User: What chemical problem does this site pose? It lies on a DUF3846 domain-containing protein from Ammoniphilus, and the binder is a nanobody.

Target: MIKIMLKLPGQEQADPREVKSVQDLEKLMEGEFELTEDDQLPGIYILVNEEARGVKAHNFTIQSEGAHDWVYGPSVMLAMQDDQATSLTEQQIEQIHAYFASARMYK

Starting nanobody: QVQLQESGGGLVQPGGSLRLSCAASGSLGRIHNMGWYRQPPGKQREWVATISRSGRTKYADSVKGRFAISRDNAKNTVYLQMNDLKPEDTAVYYCNAFAGFSISWGQGTQVTVSS

The two are predicted to dock like this:
């Protein structure tokens, strides 16, 4: 079981969840996903549904490598240690909370 | 679980081309995004390119227009076509893949661009 944060379109904050398998992630993500990051969340990784682009509801905007990108549909945030997914720490959960609480400019 | 092996590196003159390959093997569930990184001599590893399972690509500014990432999902292989190579492209090139709950890395292949 690893602790992750699930951010849904239309919600202001991400909610904590626990997952035990890739199948759990696929269910939460409503399909295929890829791993990405946001420059403002070092050490925290973001799953995005590549097939949701332009099909599902807009969720939030990320900034990666100085470029903006839009996240569509459900998104999962998790931590990595030694290239393995691991539970978010309480500090990382607070970082995610602050990230979504801040006034972010969505285009 | 997933094992990655790069190939195709070598010595090439400035302006030349190389094509790198990286084959995945082992316990092969769905492989999500794959990518290429490089470590120049005496420098830290830096990102080069990423490709999603559906084929959507992203590139570092330093290689845009010169490098092309592609993948063959039937062969679980990612490629990096490197054109108009420059001395600053000299590095060990590593592939990676996200699969399951983990990121896997290859051992690297040397690319040297020199007169």
């Amino acid at each position: 079981m690893i602790k992750i944060m699930l951010k849904l379109p239309g919600q202001e904050q991400a909610d904590p969840r626990e997952v035990k398998s890739v199948q759990d992630l696929e269910k939460l993500m409503e399909g295929e996903f890829e791993l990405t990051e946001d420059d403002q969340l070092p050490g925290i990784y973001i799953l995005v549904n590549e097939e949701a682009r332009g099909v599902k509801a807009h969720n939030f905007t990320i900034q990666s490598e100085g470029a903006h990108d839009w996240v569509y549909g459900p998104s999962v945030m998790l931590a990595m240690q030694d290239d393995q997914a691991t539970s978010l720490t309480e500090q990382q959960i607070e970082q995610i909370h602050a990230y979504f609480a801040s006034a972010r400019m969505y285009k | 679980q997933v094992q990655l092996q790069e190939s195709g590196g070598g010595l090439v003159q400035p302006g030349g081309s190389l094509r790198l390959s990286c084959a995945a093997s082992g316990s092969l569930g769905r492989i999500h995004n794959m990518g290429w990184y490089r470590q120049p001599p005496g420098k830290q590893r830096e990102w080069v390119a990423t490709i999603s399972r559906s084929g959507r690509t992203k590139y570092a500014d330093s290689v845009k227009g010169r490098f092309a990432i592609s993948r063959d999902n039937a062969k679980n292989t990612v490629y990096l076509q490197m054109n108009d190579l420059k001395p600053e492209d000299t590095a060990v090139y590593y592939c990676n893949a996200f699969a399951g709950f983990s990121i896997s890395w290859g051992q690297g292949t040397q690319v040297t661009v020199s007169s």

Model: The site mixes greasy side chains, exposed backbone and many acids, so a binder must cover hydrophobic surface without stranding charges away from water. Every structure and binding effect here is computed, not measured. Numbering runs sequentially along each chain, not by an antibody scheme. Edits are always in the binder, and each step is compared with the template, the best design so far.

User: The first step is R53Y, S54L, R56Q and F98S. Arg53 grazes target Glu32 and Ser54 target Glu50. Arg56 pairs with target Glu50 and Asp69, and Phe98, in CDR3, rests on target Phe33, Leu35, Leu47 and Met80. Would this compromise the hold?

Model: Yes, severely, by prediction. Gln56 forms no salt bridges and Ser98 only brushes target Leu35. Losing both charge pairing and hydrophobic cover probably outweighs Tyr53's new backbone hydrogen bond.

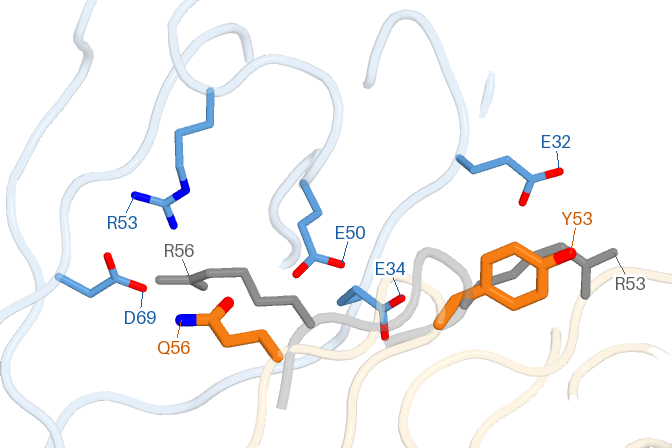
R56Q and R53Y near target Glu32, Glu34, Glu50, Arg53 and Asp69, with old side chains gray, new ones orange and target residues blue. Dashes in these pictures mark polar contacts in a single prediction; a bond that most other predictions lack is treated as absent in the text.

User: Next is I103T. CDR3's Ile103 lies against target Leu35, Met80 and Asp83, bonding backbone to backbone with Asp83. Weaker or stronger?

Model: Weaker, most likely. Threonine adds a hydrogen bond to target Asp83 but leaves Leu35, suggesting that greasy bulk is worth more here.

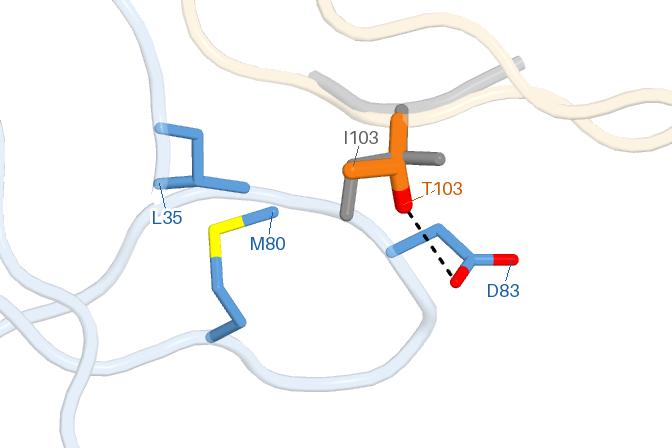
I103T beside target Leu35, Met80 and Asp83.

User: Take S52G, G100K, F101W and S102T. Ser52 rests on target Glu34, while Gly100 and Ser102 make glancing contact. Phe101 nestles among target Ile2, Val19 to Val22, Leu25 and Ala85. Is binding tightened or loosened?

Model: Loosened, by the look of the prediction. Trp101 keeps most of that pocket, but Gly52 nearly leaves target Glu34, and binder Lys58 loses its salt bridge to target Asp69. No single edit can be blamed.

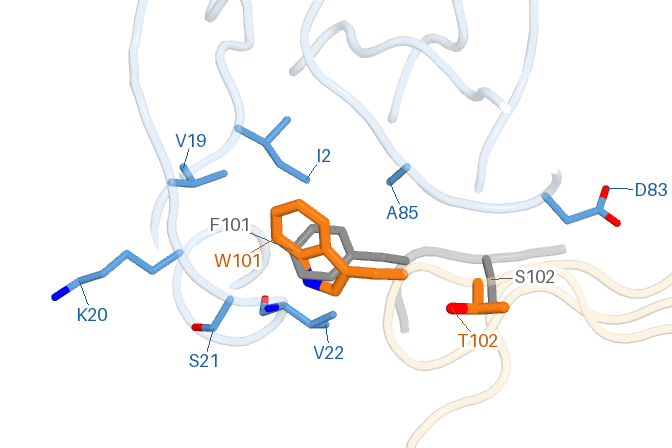
F101W and S102T with target Ile2, Val19 to Val22, Asp83 and Ala85.

User: Rate G29S with M34A. Neither Gly29 nor Met34 steadily touches the target.

Model: Very harmful, most likely. The replacements make no steady contact either, yet binder Arg30 loses its salt bridge to target Glu32. Position 34 usually faces a nanobody's core, so shrinking it may unsettle CDR1.

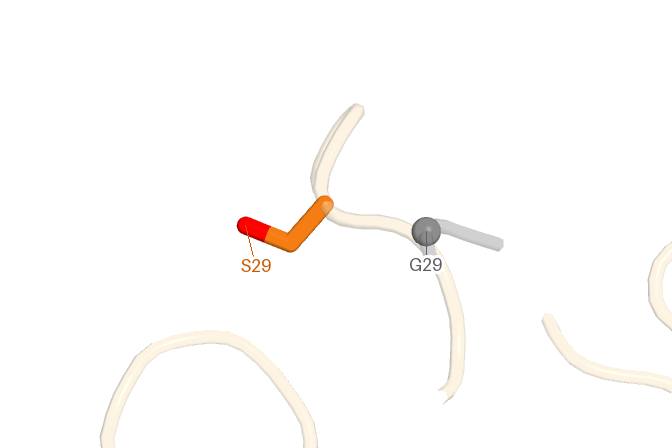
G29S, with no target residue close enough to draw.

User: Consider N33S, R56Y, K58Q and F101W. Asn33 contacts target Glu34 and Leu35, Arg56 and Lys58 pair with target acids, and Phe101 fills its pocket. Better, worse or a tie?

Model: Far worse, as modelled. Ser33 keeps a hydrogen bond to target Leu35's backbone but stops leaning on that residue. Gln58 hydrogen-bonds to target Glu50 and Asp69, and Tyr56 rests on Glu50, probably poor substitutes for salt bridges. Trp101 stays in the pocket.

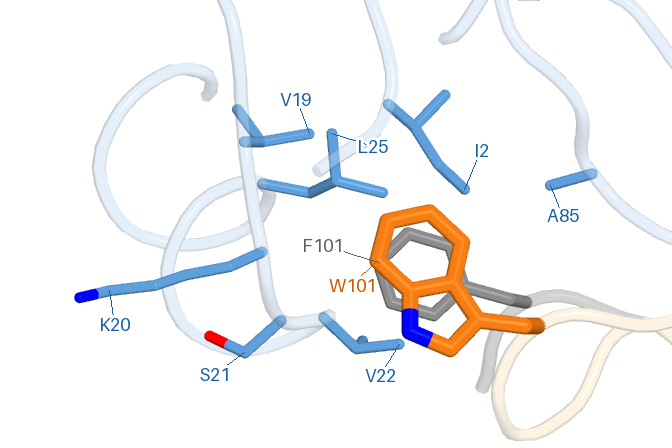
F101W among target Ile2, Val19 to Val22, Leu25 and Ala85.

User: What verdict would you give L28K with S54N? Leu28, in CDR1, has no steady partner, and Ser54, in CDR2, skims target Glu50.

Model: Favourable; predicted binding goes up, and both edits enter the template. Lys28 has no steady partner either, Asn54 only skims target Glu50 and Glu51, and binder Ser102 settles against target Gln84. These contacts hardly explain the gain, though added positive charge may suit an acidic target.

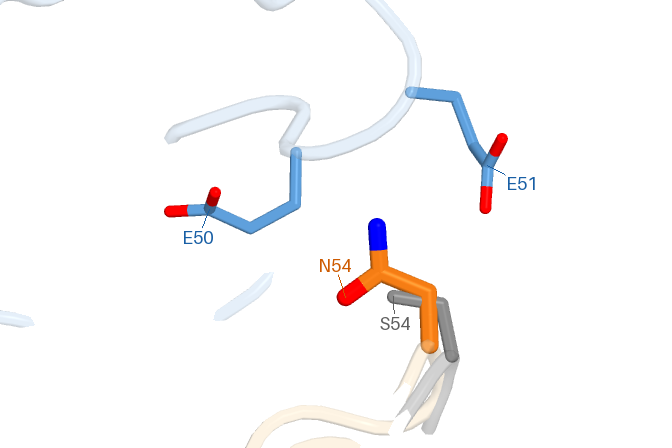
S54N near target Glu50 and Glu51.

User: Now N33R and I103W. Asn33 hydrogen-bonds with target Glu34 and Leu35, and Ile103 covers target Leu35 and Met80. Would these compromise the hold?

Model: Yes, the expected loss is large, and no reliable bound arrangement emerges. Both replacements are bigger, so crowding around target Leu35 is a plausible cause.

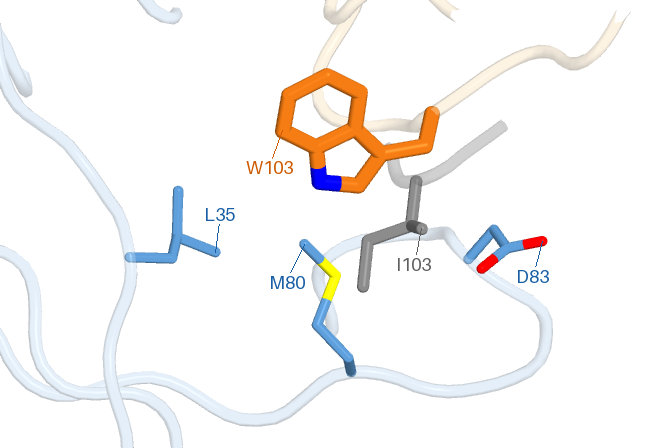
I103W with target Leu35, Met80 and Asp83.

User: How about N54W and F101V? Asn54 skims target Glu50 and Glu51, and Phe101 reaches into the pocket by target Ile2 and Leu25. Weaker or stronger?

Model: Weaker, most likely. Trp54 gains packing and a hydrogen bond to target Glu51, but Val101 retains only target Val22 and Ala85. Valine is probably too short, though the edits are not separated.

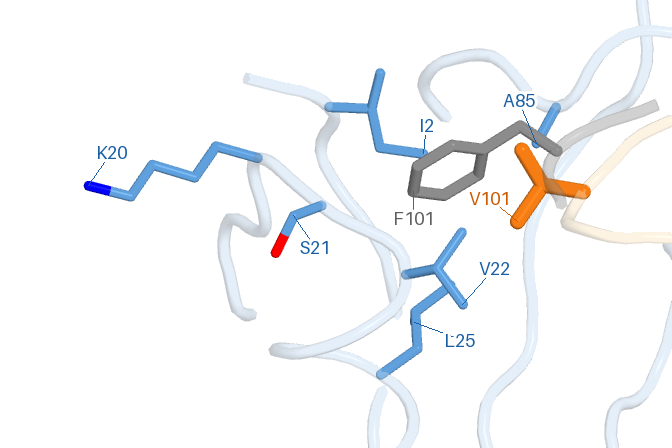
F101V amid target Ile2, Lys20, Ser21, Val22, Leu25 and Ala85.

User: Try F98M with S102Y. Phe98 covers target Phe33, Leu35 and Leu47, and Ser102 touches target Gln84. Tightened or loosened?

Model: Greatly loosened, the prediction says. Tyr102 still meets target Gln84, but Met98 holds only Leu35, and binder Ile103 slips off that leucine. The hydrophobic cluster seems to come apart.

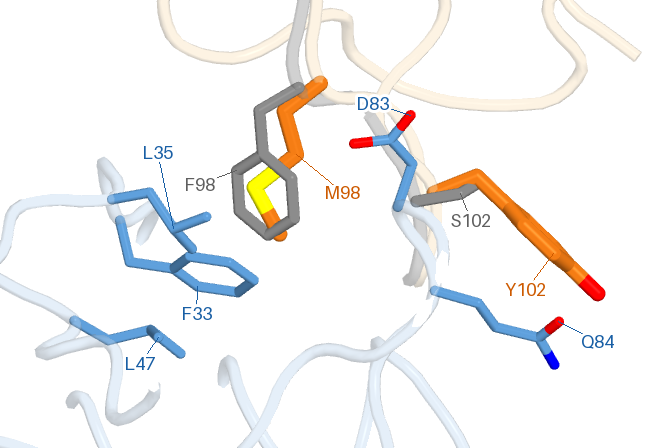
F98M and S102Y with target Phe33, Leu35, Leu47, Asp83 and Gln84.

User: Rate H32N, R53Y, F98I and I103T. His32 hydrogen-bonds to target Phe33's backbone, and binder Arg53 now pairs with target Glu32. Phe98 and Ile103 flank target Leu35.

Model: Very harmful, most likely, with the binder's placement left uncertain. I103T already carries a predicted cost alone, and trimming Phe98 may compound it.

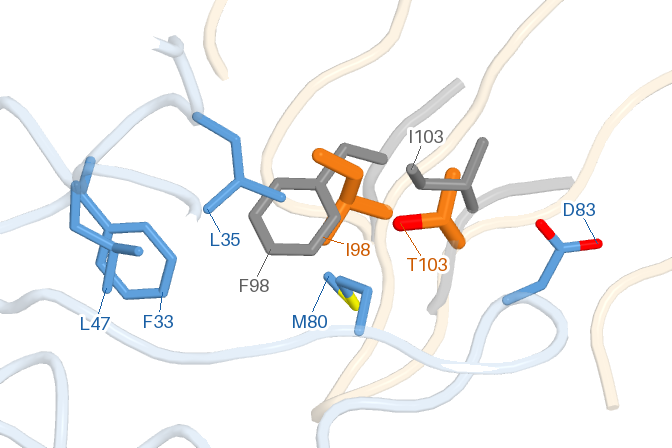
I103T and F98I with target Phe33, Leu35, Leu47, Met80 and Asp83.

User: Then H32Y, N33G, R53L and F98K. His32, Asn33 and Arg53 line the target strand from Glu32 to Leu35, and Phe98 covers the adjoining greasy patch. Better, worse or a tie?

Model: Far worse in the prediction, which finds no trustworthy complex. Lysine would put a charge on hydrophobic surface while the other edits disturb the polar contacts, and any of these could contribute.

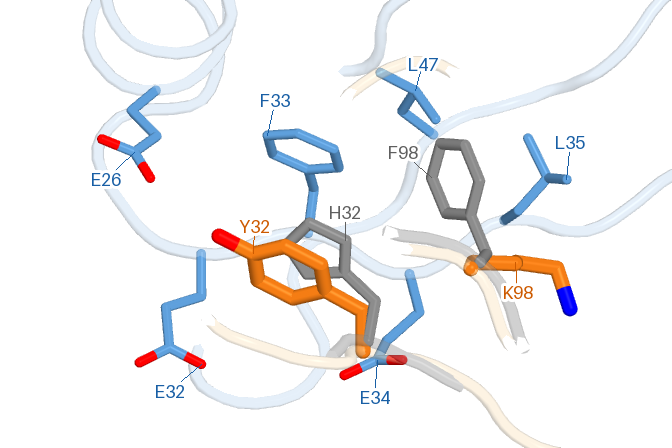
H32Y and F98K, laid onto the template's pose, with target Glu26, Glu32 to Leu35 and Leu47.

User: What is the verdict on F98M alone, replacing the ring on target Phe33, Leu35 and Leu47?

Model: Strongly unfavourable; computed binding drops sharply. Met98 touches target Phe33 and Leu35 but misses Leu47. Greasiness alone appears insufficient, and this patch probably needs a broad, rigid ring.

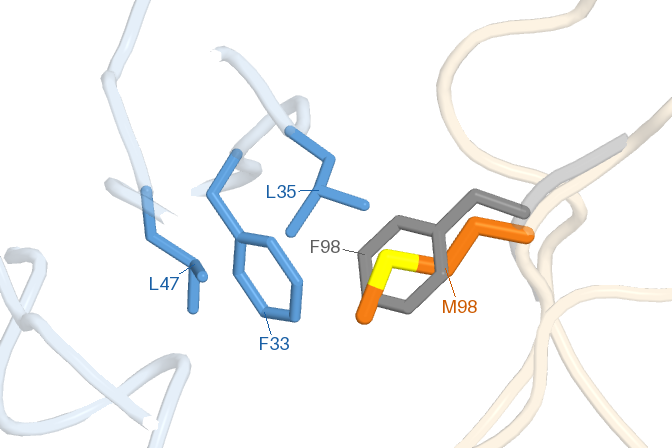
F98M against target Phe33, Leu35 and Leu47.

User: Would H32R compromise the hold? His32 rests on target Phe33 and Glu34 and bonds to Phe33's backbone.

Model: Unlikely; the hold is predicted to tighten, so H32R joins the template. Arg32 keeps the backbone bond and forms salt bridges with target Glu26 and Glu32, while binder Arg53 gives up its own to Glu32. The longer side chain probably suits this acid-rimmed surface.

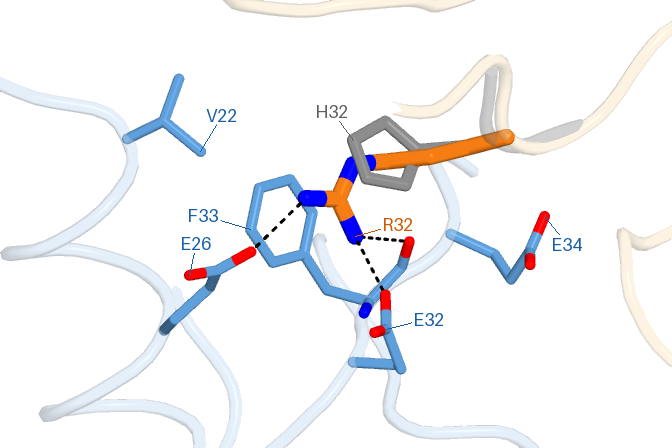
H32R with target Val22, Glu26, Glu32, Phe33 and Glu34.

User: Next come R32G and F101M. Arg32 has those bonds, and Phe101 occupies its pocket. Weaker or stronger?

Model: Weaker, most likely. Gly32 loses the salt bridges and the hydrogen bond, whereas Met101 keeps most pocket contacts. That points toward the glycine.

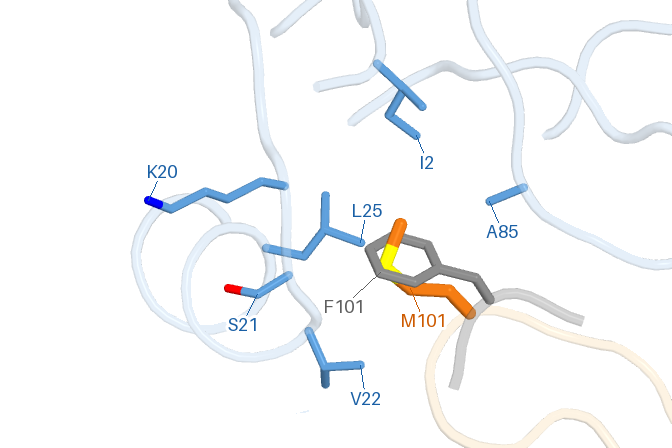
F101M within target Ile2, Lys20, Ser21, Val22, Leu25 and Ala85.

User: And F101M alone, where the ring meets target Ile2, Lys20 to Val22, Leu25 and Ala85? Tightened or loosened?

Model: Seemingly neither, by prediction, so the template stands. Methionine gives up only target Lys20 and preserves the backbone bond to Ala85. Reach seems to matter more than a ring here, which further implicates R32G in the previous step.

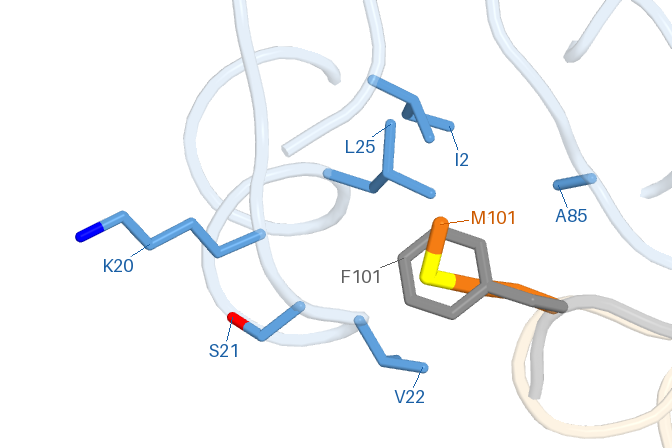
F101M by itself, with target Ile2, Lys20, Ser21, Val22, Leu25 and Ala85.

User: Rate G29Y, R32M, F101M and I103L. Gly29 has no steady contact, Arg32 pairs with target Glu26 and Glu32, Phe101 fills the pocket, and Ile103 covers target Leu35 and Met80.

Model: Beneficial, most likely, and all four are kept. Tyr29 reaches target Val22. Met32 lies along target Glu32, Phe33 and Glu34 without salt bridges, so charge appears optional there. Met101 and Leu103 largely preserve the old contacts, and binder Ser102 hydrogen-bonds to target Gln84. Broader packing may explain the gain, but no edit earns the credit alone.

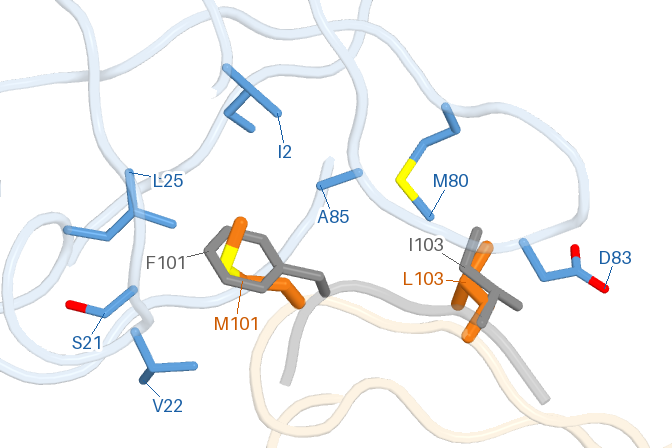
F101M and I103L with target Ile2, Ser21, Val22, Leu25, Met80, Asp83 and Ala85.

User: Which design is best overall?

Model: This one, carrying L28K, G29Y, H32M, S54N, F101M and I103L relative to the start. It is predicted to bind far better, with a confidently modelled interface.

Final nanobody: QVQLQESGGGLVQPGGSLRLSCAASGSKYRIMNMGWYRQPPGKQREWVATISRNGRTKYADSVKGRFAISRDNAKNTVYLQMNDLKPEDTAVYYCNAFAGMSLSWGQGTQVTVSS

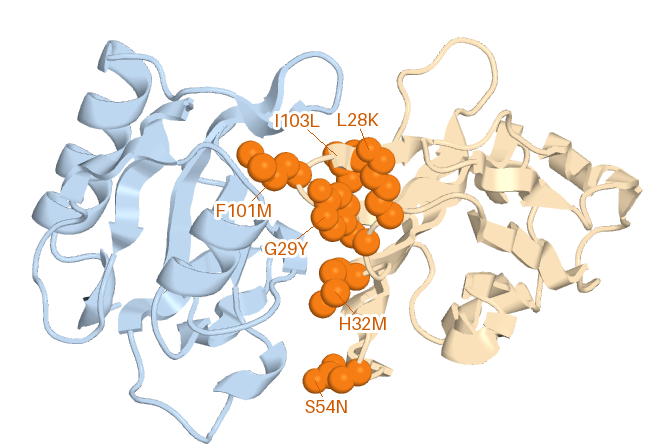
The final complex, target pale blue and binder pale orange, with side chains that differ from the start as orange spheres.

User: So what does this target want from a binder?

Model: The predictions favor a hydrophobic CDR3: phenylalanine at 98 over target Phe33, Leu35 and Leu47, phenylalanine or methionine at 101 reaching target Ile2 and Leu25, and isoleucine or leucine at 103. The backbones at 101 and 103 bond to target Ala85 and Asp83.

Around that core they favor a long side chain at 32, Asn33 against the target strand, and Arg30, Arg56 and Lys58 facing target acids, though Arg30 is never varied and the others change only in groups.

The clearest things to avoid are losing the ring at 98 and putting threonine at 103. Combined edits also caution against glycine at 32, valine at 101, oversized residues at 33 and 103, neutralizing 56 and 58, and shrinking Met34.